# Mutating a minibinder against a bacterial epimerase

The target is the putative N-acetylmannosamine-6-phosphate 2-epimerase of Latilactobacillus sakei subsp. sakei.

Target sequence: MKNNFLDKVKDRLIISCQALADEPLHSSFIMARMARAAYEAGASAIRANSVVDVQAIMDTVELPVIGLDKVDYSDAPIYITPTIKEMRGIAATGAAVVACDVTGRPRPHGEQLATIVETMRTEYPDTLLMADTASLDDVKEANRLGFDIIGTTMYGYTPATEGCNIADNDFEYLKQVLAMSKAPVIAEGKIDSPEKAVTALKLGCHSVVVGSSITRPQLIAKTYIDAVNEL

Starting binder sequence: DDDDDDDDEDRRRFERLWRDFEDFLRNLSDDRDRNRDRWRFFQRNLEPFFRRFMTPEQRLAFNRAQRRFNRDI

Here is the predicted structure of the unmutated complex.
Amino acid sequence: MKNNFLDKVKDRLIISCQALADEPLHSSFIMARMARAAYEAGASAIRANSVVDVQAIMDTVELPVIGLDKVDYSDAPIYITPTIKEMRGIAATGAAVVACDVTGRPRPHGEQLATIVETMRTEYPDTLLMADTASLDDVKEANRLGFDIIGTTMYGYTPATEGCNIADNDFEYLKQVLAMSKAPVIAEGKIDSPEKAVTALKLGCHSVVVGSSITRPQLIAKTYIDAVNEL
Amino acid sequence: DDDDDDDDEDRRRFERLWRDFEDFLRNLSDDRDRNRDRWRFFQRNLEPFFRRFMTPEQRLAFNRAQRRFNRDI
Repeated sequence: MKNNFLDKVKDRLIISCQALADEPLHSSFIMARMARAAYEAGASAIRANSVVDVQAIMDTVELPVIGLDKVDYSDAPIYITPTIKEMRGIAATGAAVVACDVTGRPRPHGEQLATIVETMRTEYPDTLLMADTASLDDVKEANRLGFDIIGTTMYGYTPATEGCNIADNDFEYLKQVLAMSKAPVIAEGKIDSPEKAVTALKLGCHSVVVGSSITRPQLIAKTYIDAVNEL
Repeated sequence: DDDDDDDDEDRRRFERLWRDFEDFLRNLSDDRDRNRDRWRFFQRNLEPFFRRFMTPEQRLAFNRAQRRFNRDI
């Protein structure tokens, strides 16, 4: 029986707490403190990168976690939870959801997404799978493979979607994803204002993920510094 | 023969793009939006060559850059 993540996040905000090795806040301790701040503010869940960050966050807050694992491989261009190894590693933490790349691009080691999904359903039957998609074709593939959650995560972050923004043309792309998806849709990617988050929910998204606009203070501070320096 | 010419042209294009990409990584702007736009250009134009022409070392460097510039997600 799958867990109750979707009930917990319906019509609410998910906050992404991530800092890569070259970022000033790179630390599982700091990510856990960021998650605690998100919890105090009323976030419904946390999205987090890596086993150690997911574990630290789960040890600190009573929130469900969407876990992913960013790993570079030399034989494929995807990096969000790209192989069964990363999928298993995140699921083994007890994260409610494992998110992975569903953009139609090759996976390391010649792995096939369909085989990964089948393996996860066998080994972690209660864990939800979130598809980080970039296109309507990716949404169709996620539907076909039976992903529990469709994310707009990769829209604007793949070669085929260069320059794209979820808000473009009155959220036209998001409306198309909502019409096509057979699973709850979680809007993620370039949700950089409260108004955009509210709009995504009003359009029918199950939930919304916000990251850098909340949890990357070096980027938030830069917007103020640049504005002041433009005087 | 026409296929050979197309492959040679693609390889020359890749080699120019790769040199420009290395220069970009060494000389990042202070303007985050400009770096993002330049990264998107390189991602669009280099990723099609990922398996064709990139060496393993180039693929790792490209993937590291991808992770760096797409870290919002």

All structures and binding outcomes here come from computed models of the complex, not from measurements.

## Variant 1

Is predicted binding preserved, improved or reduced following N70V+D72Q+I73W in the binder?

Reduced, so the starting sequence remains the working design. Binder N70 hydrogen-bonds to the backbone of target Y157, binder D72 rests against the same tyrosine, and the terminal I73 fits among target T153, M154 and Y157. Valine cannot form a side-chain hydrogen bond, and tryptophan may be too large for the isoleucine's place. The variant has no reliable pose, so neither explanation can be checked.

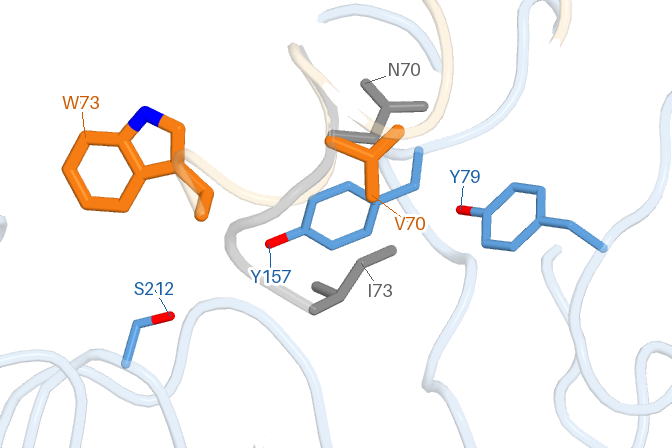
I73W and N70V near target Y79, Y157 and S212, with the old binder laid onto the new pose, old side chains gray, new ones orange and target residues blue. Throughout, dashed lines are the polar contacts of just the one model drawn; some don't hold up in repeat predictions, and the text doesn't count them.

## Variant 2

Does D30Y+F50L sacrifice predicted binding strength?

Yes, strength is sacrificed. Binder F50, on helix 2, lies across the target loop from S74 to P77, while binder D30 only grazes target K222. Leucine may cover that loop less well than a flat ring, but the new complex is uncertain and D30Y could equally be responsible.

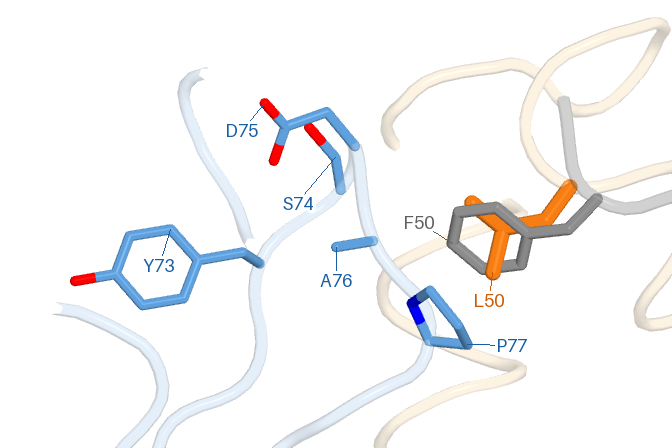
F50L beside target Y73, S74, D75, A76 and P77.

## Variant 3

Should we expect R32N+R64E+R71P to boost binding?

No, expect a decline. Binder R32 leans on target L219, and binder R64 brushes target D72. In the binder's tail, R71 forms a salt bridge with target D22 and a backbone hydrogen bond to target R216. Proline could distort the tail, and glutamate could repel target D72, but no dependable pose emerges to separate these possibilities.

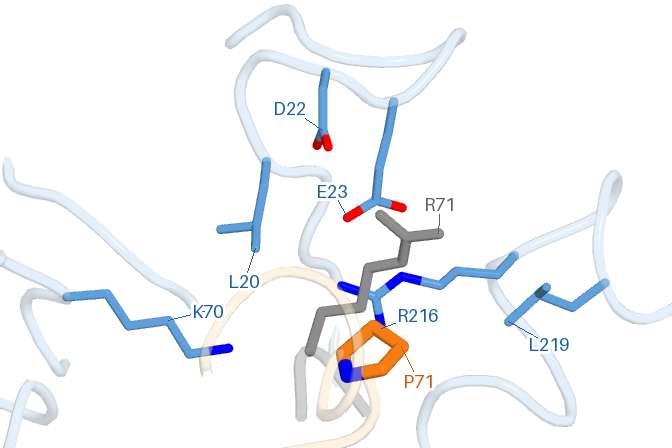
R71P near target L20, D22, E23 and R216.

## Variant 4

Is Q66M+R71D predicted to make the binder less effective at binding the target?

Yes, less effective. Binder Q66, on helix 3, hydrogen-bonds to target R105 and the backbone of target P77, a role methionine cannot fill. Aspartate at binder position 71 brings negative charge to a site beside target D22 and E23. Both are plausible costs, though the model cannot place this variant with confidence.

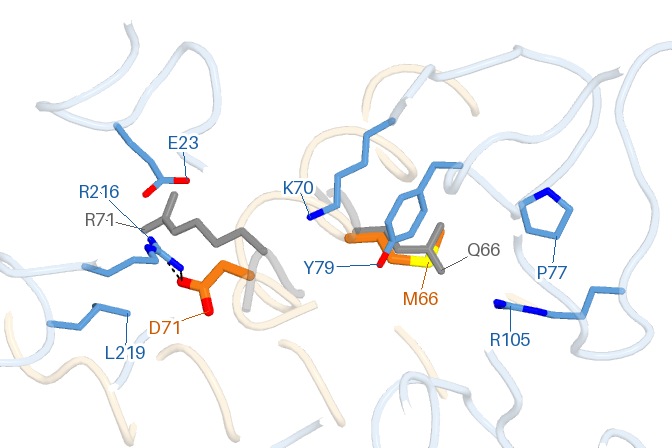
R71D and Q66M with target E23, P77, Y79, R105 and R216.

## Variant 5

How should R44F+N63W+N70W rank against the working design in predicted binding?

Below it. Binder R44 pairs with target E162, binder N63 hydrogen-bonds to the target backbone at Y73 and A76, and binder N70 does so at Y157. Large aromatics probably fit poorly where short amides approach the backbone, and phenylalanine cannot keep a salt bridge. The new contacts are unresolved, and no single mutation can be blamed.

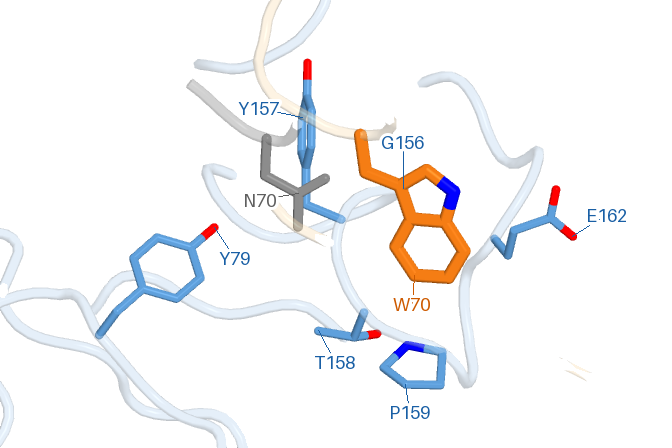
N70W near target Y79, Y157, T158, P159 and E162.

## Variant 6

Following R32L+Q66M+R71E, is modelled binding preserved, improved or reduced?

Preserved, and the working design stays as it is. Binder L32 loses touch with target L219, and binder M66 retains only packing against target P77. Binder E71 keeps the backbone bond to target R216 despite sitting near the target's acidic D22 and E23. New salt bridges, from binder D31 to target K222 and binder R40 to target E162, may compensate.

Neither Q66 nor R71 is therefore indispensable to the binder, and negative charge at position 71 cannot by itself explain variant 4.

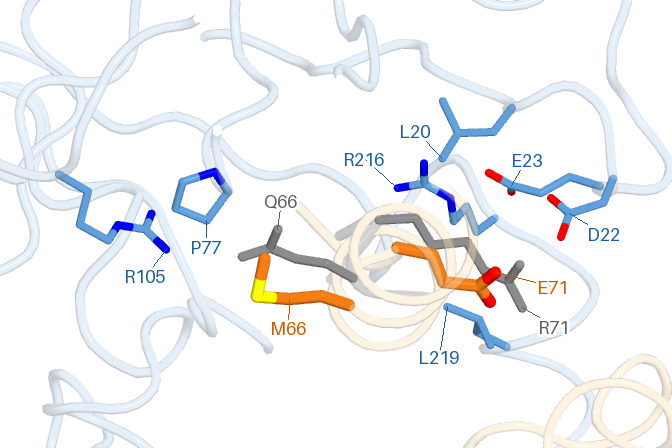
R71E and Q66M with target D22, E23, P77, R105 and R216.

## Variant 7

Does F50Y+R71K+I73S give up binding strength in the prediction?

Yes, it does. The first two mutations conserve a ring and a positive charge, whereas I73S removes most of the hydrophobic side chain that meets target T153, M154 and Y157. That makes I73S the chemical suspect, although it is not tested alone and the variant's placement is unreliable.

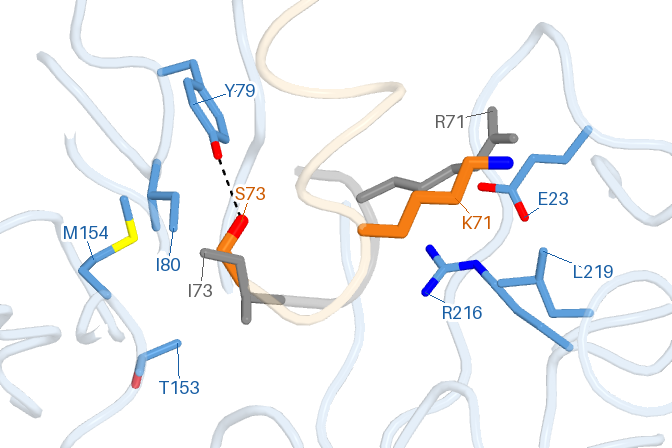
I73S and R71K with target E23, T153, M154 and R216.

## Variant 8

Should we expect stronger binding from N70H+R71L?

Yes, a boost is likely, and this becomes the working design. Binder H70 stays against target Y157 and trades the backbone bond there for a hydrogen bond and packing with target Y79. Binder L71 gives up the salt bridge to target D22, but adds contact with target L20 and keeps the backbone bond to target R216. Next door, binder D72 gains hydrogen bonds to the target backbone at K190 and S212.

Leucine may suit this patch of mixed charges because it packs without repelling either kind, though the gain belongs to the two mutations together.

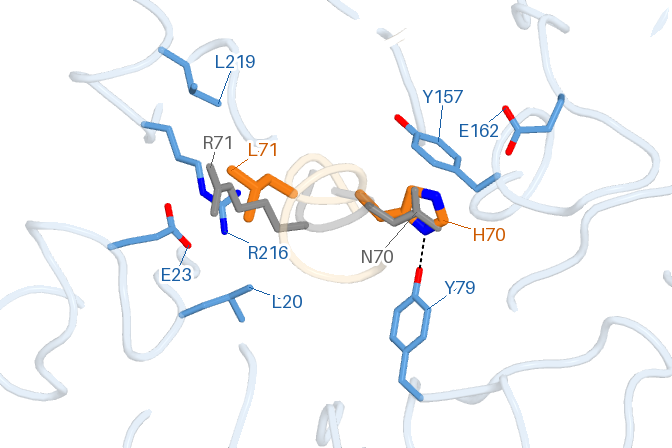
R71L and N70H with target L20, E23, Y79, Y157 and R216.

## Variant 9

Does R67W+F69I+D72Y render the binder less effective in the model?

Yes, far less effective. Binder R67 forms a salt bridge with target D72, and the binder's own D72 hydrogen-bonds to target K190 and S212. Binder F69 hardly reaches target Y157. Replacing two charged contacts with bulky rings is a likely cause, but there is no trustworthy pose to confirm it.

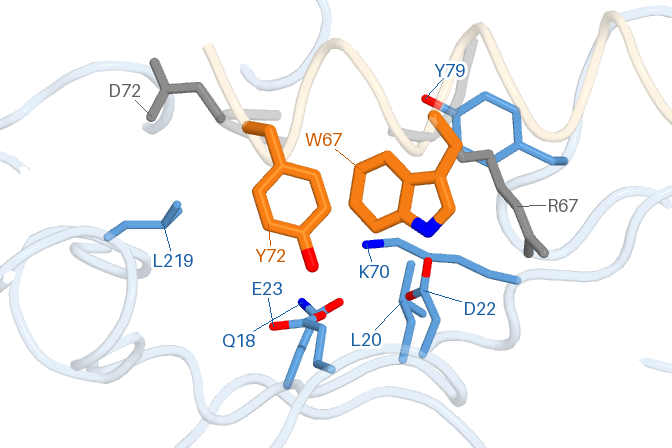
D72Y and R67W near target Q18, L20, K70 and Y79, with the old binder laid onto the new pose.

## Variant 10

Where does E47Q+R67M+D72Y rank against the working design in computed binding?

Far below it. Neutralizing binder E47 and R67 removes the charges that pair with target R105 and D72, respectively, and the binder again finds no convincing position. This variant and the previous one both lose binder R67 and carry D72Y, which suggests that at least one of those sites matters without showing which.

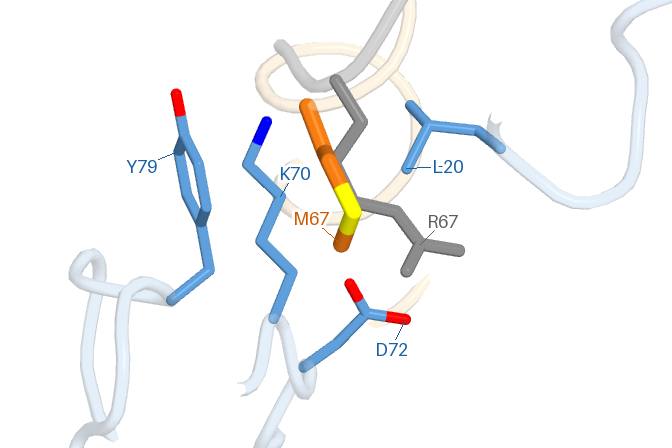
R67M near target L20, K70, D72 and Y79.

## Variant 11

Is binding predicted to be preserved, improved or reduced after S29T+R40G+Q43L?

Improved, and all three mutations enter the working design. Glycine at binder position 40 gives up most contact there but removes a positive charge close to target K190. Binder L43 loses glutamine's bond to the backbone of target Y157 while still lying against target T158, P159 and E162. Binder position 29 has no lasting contact before or after.

Less repulsion and a more hydrophobic surface against the proline may outweigh the losses, which include binder F50's contacts with target S74 and A76. The individual contributions are unknown.

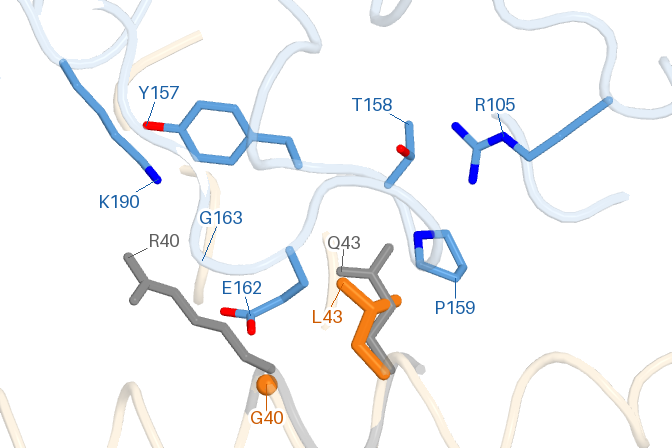
Q43L and R40G with target T158, P159, E162 and K190.

## Variant 12

Does F50Y alone sacrifice predicted binding strength?

No, strength is preserved, though the mutation is not carried forward here. The ring still sits on target P77, and tyrosine adds packing and a backbone hydrogen bond at target A76. Lost contacts elsewhere, including binder L43 with target T158, may offset this. The tolerance of tyrosine also points toward the other mutations in variant 7, although the background differs.

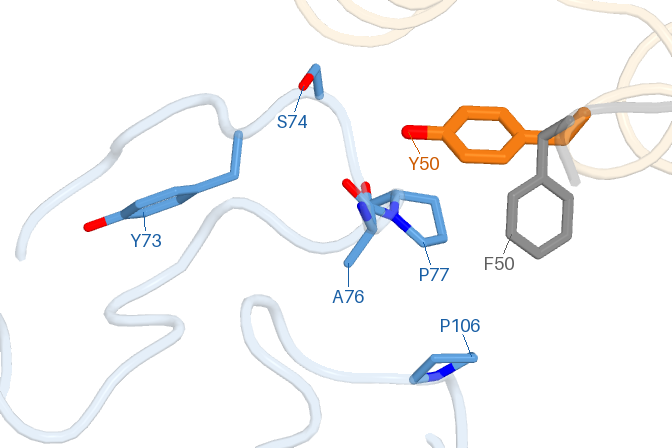
F50Y beside target S74, A76, P77 and P106.

## Variant 13

Should we expect D30R to boost binding?

No, expect a steep decline. Binder D30, in a loop, hydrogen-bonds through its backbone to target K222. Arginine could in principle keep that bond, so the contact does not directly explain why the complex becomes uncertain. Repulsion from the lysine or a changed loop shape is possible. Since D30Y was also part of a losing variant, the aspartate itself may be what matters.

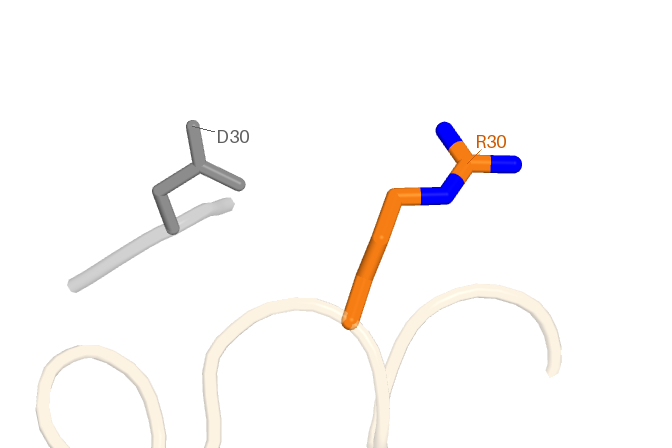
D30R with the old binder laid onto the new pose and no target residue close enough to draw.

## Variant 14

Is R59S expected to leave the binder less effective at binding?

No, about equally effective, and the working design keeps R59. That arginine, on helix 3, touches target S74 and P77. Serine loses the proline contact but stays against S74 and hydrogen-bonds to its backbone. A long, positive side chain appears unnecessary here.

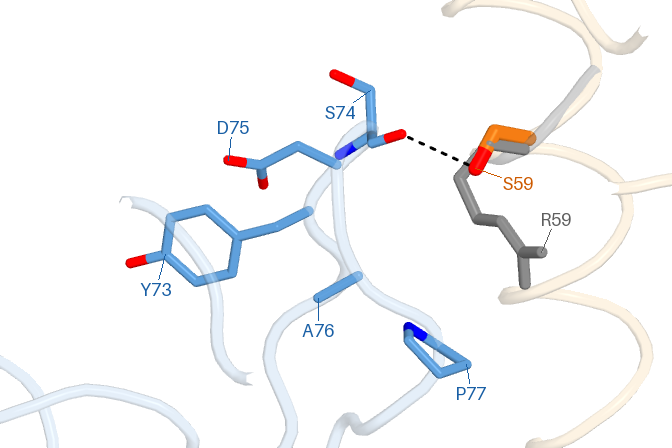
R59S beside the target loop from Y73 to P77.

## Variant 15

How should D5G+F50Y+R51F rank against the working design in predicted binding?

Slightly above it, so all three mutations are carried forward. Binder Y50 again bonds to the backbone of target A76. Binder F51 touches both target P77 and P106, where arginine reached only P106, and binder position 5 makes no persistent contact in either form.

Aromatic rings pack well against prolines, and F50Y alone was neutral, so R51F is a plausible contributor. Its effect cannot be separated from D5G or from cooperation with the tyrosine.

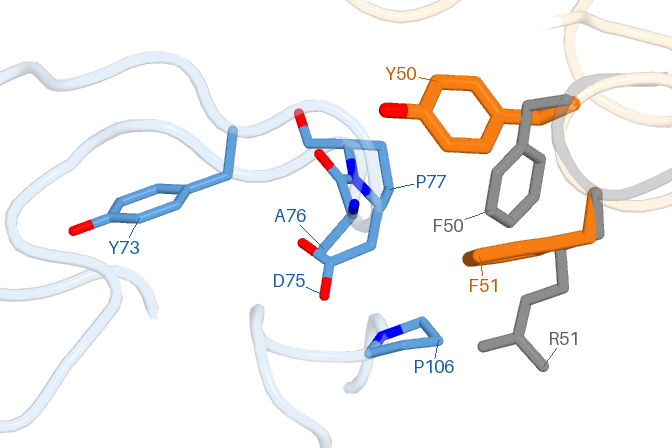
F50Y and R51F with target A76, P77 and P106.

## Variant 16

Is computed binding preserved, improved or reduced following R44H+L60Q?

Preserved, and neither mutation is kept. Binder R44 only skims the target in the working design, whereas histidine hydrogen-bonds to the backbone of target P159. Binder L60 covers target D72, Y73 and S74, but glutamine reaches only S74. A gain and a loss may cancel, or both positions may simply be tolerant.

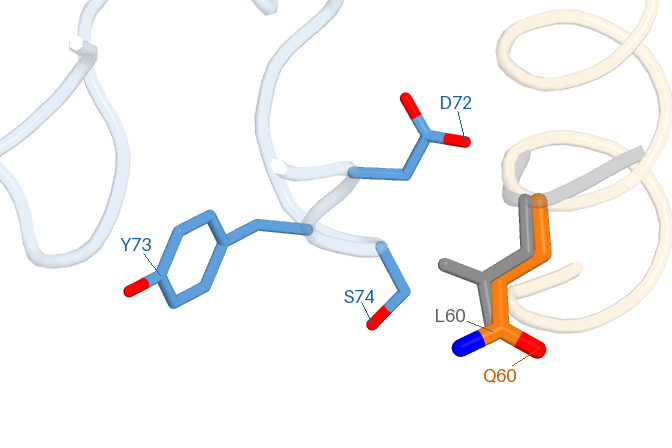
L60Q beside target D72, Y73 and S74.

## Variant 17

Does R59L+N63A+H70Y sacrifice modelled binding strength?

Yes, a great deal. Binder A63 cannot make asparagine's bonds to the target backbone at Y73 and A76, and binder L59 loses the one at target S74. Binder Y50 and Q66 also lose their bonds to this loop. Binder Y70, by contrast, retains histidine's contacts with target Y157 and E162. The damage seems to center on the loop's hydrogen-bond network, though N63A is not isolated.

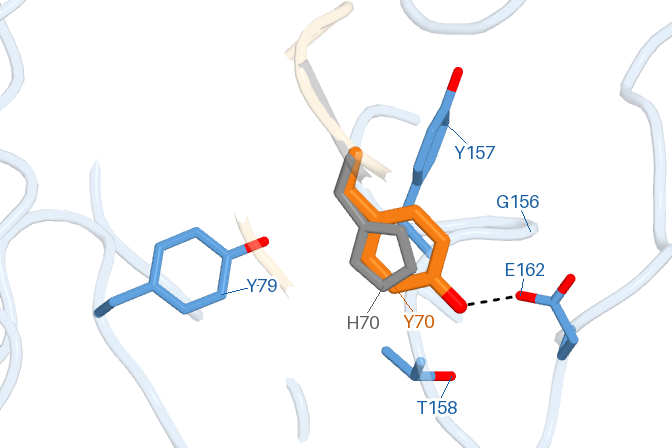
H70Y near target Y79, Y157 and E162.

## Variant 18

Should we expect L43I+F51H+N63L to strengthen binding?

No, expect a large decline. Binder I43 keeps leucine's contacts with target P159 and E162, but binder H51 makes only glancing contact with target P77 and P106. Binder L63 still touches target D72 and P77 yet lacks the backbone hydrogen bonds, and binder Q66 again loses its bond to target P77.

Leucine is close to asparagine in size, which suggests that position 63 needs the amide's chemistry. Weaker packing at position 51 may add to the loss.

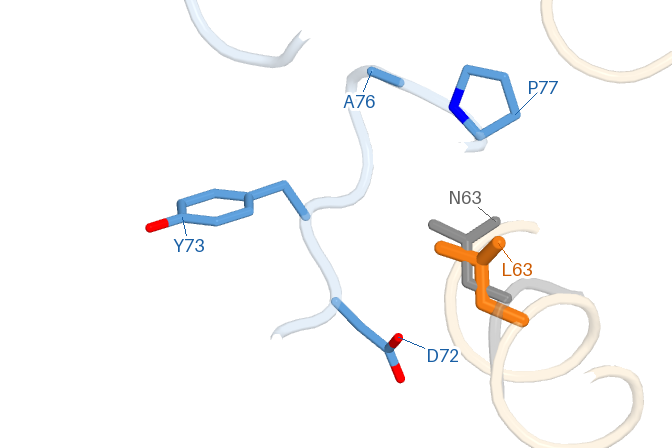
N63L beside target D72, Y73, A76 and P77.

## Variant 19

Is E15R predicted to render the binder less effective at binding the target?

No, more effective, and the mutation is kept. Binder position 15 lies on helix 1 and has no stable contact with the target as either residue. Elsewhere, binder L43 regains target T158 while some hydrogen bonds disappear, so the contacts do not explain the gain. An indirect effect on the binder's very acidic first helix is one possibility.

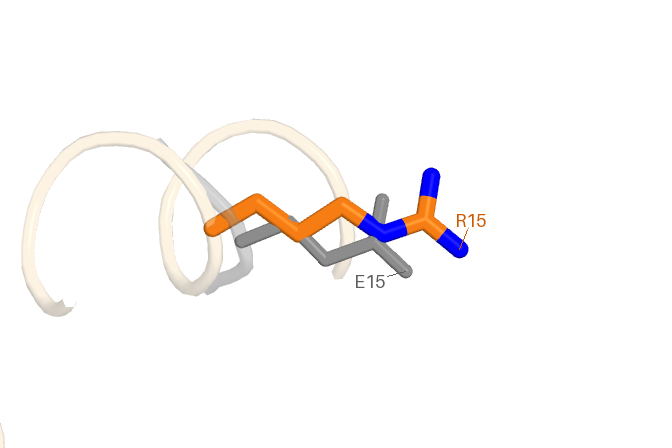
E15R, with no target residue close enough to draw.

## The final design and what the target favors

Variant 19 is the best design overall, with far better predicted binding than the start. It carries D5G+E15R+S29T+R40G+Q43L+F50Y+R51F+N70H+R71L.

Final binder sequence: DDDDGDDDEDRRRFRRLWRDFEDFLRNLTDDRDRNRDRWGFFLRNLEPFYFRFMTPEQRLAFNRAQRRFHLDI

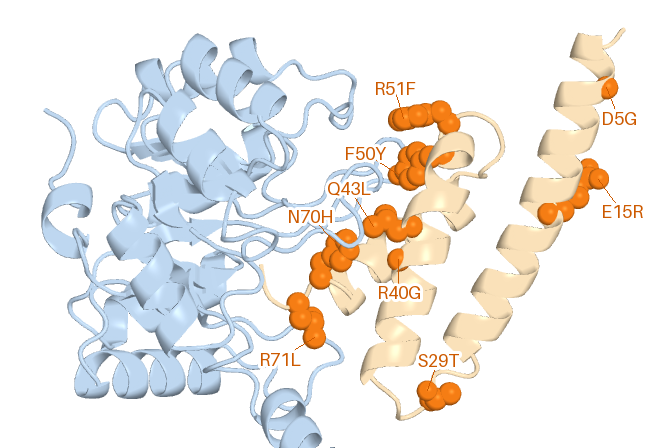
The final complex, with the target pale blue, the binder pale orange and side chains that differ from the start shown as orange spheres.

Along the target loop from D72 to Y79, the predictions favor hydrogen bonds to the backbone, flanked by aromatic packing. Binder N63 appears central, supported by the more replaceable Q66, while binder R67 pairs with target D72. Tyrosine or phenylalanine at binder position 50 and phenylalanine at 51 cover target P77 and P106. Binder positions 44, 59 and 60 accept some polar substitutions.

In the binder's tail, the favored residues are histidine at 70 against target Y79 and Y157, leucine at 71 by target L20 and R216, aspartate at 72 for target K190 and S212, and isoleucine at 73 against target T153 and M154. Elsewhere on the binder, the models favor leucine at 43 against target P159, no positive charge at 40 near target K190, and aspartate at 30 near target K222. They also prefer arginine at 15, for reasons the interface does not reveal.

The predictions argue against arginine at binder position 30, nonpolar replacements for N63, bulky aromatics at 70, 72 or 73, serine at 73, and losing the binder's R67 and D72 together. Apart from D30R and E15R, the gains and losses come from combined mutations, so they support these combinations more firmly than any one residue.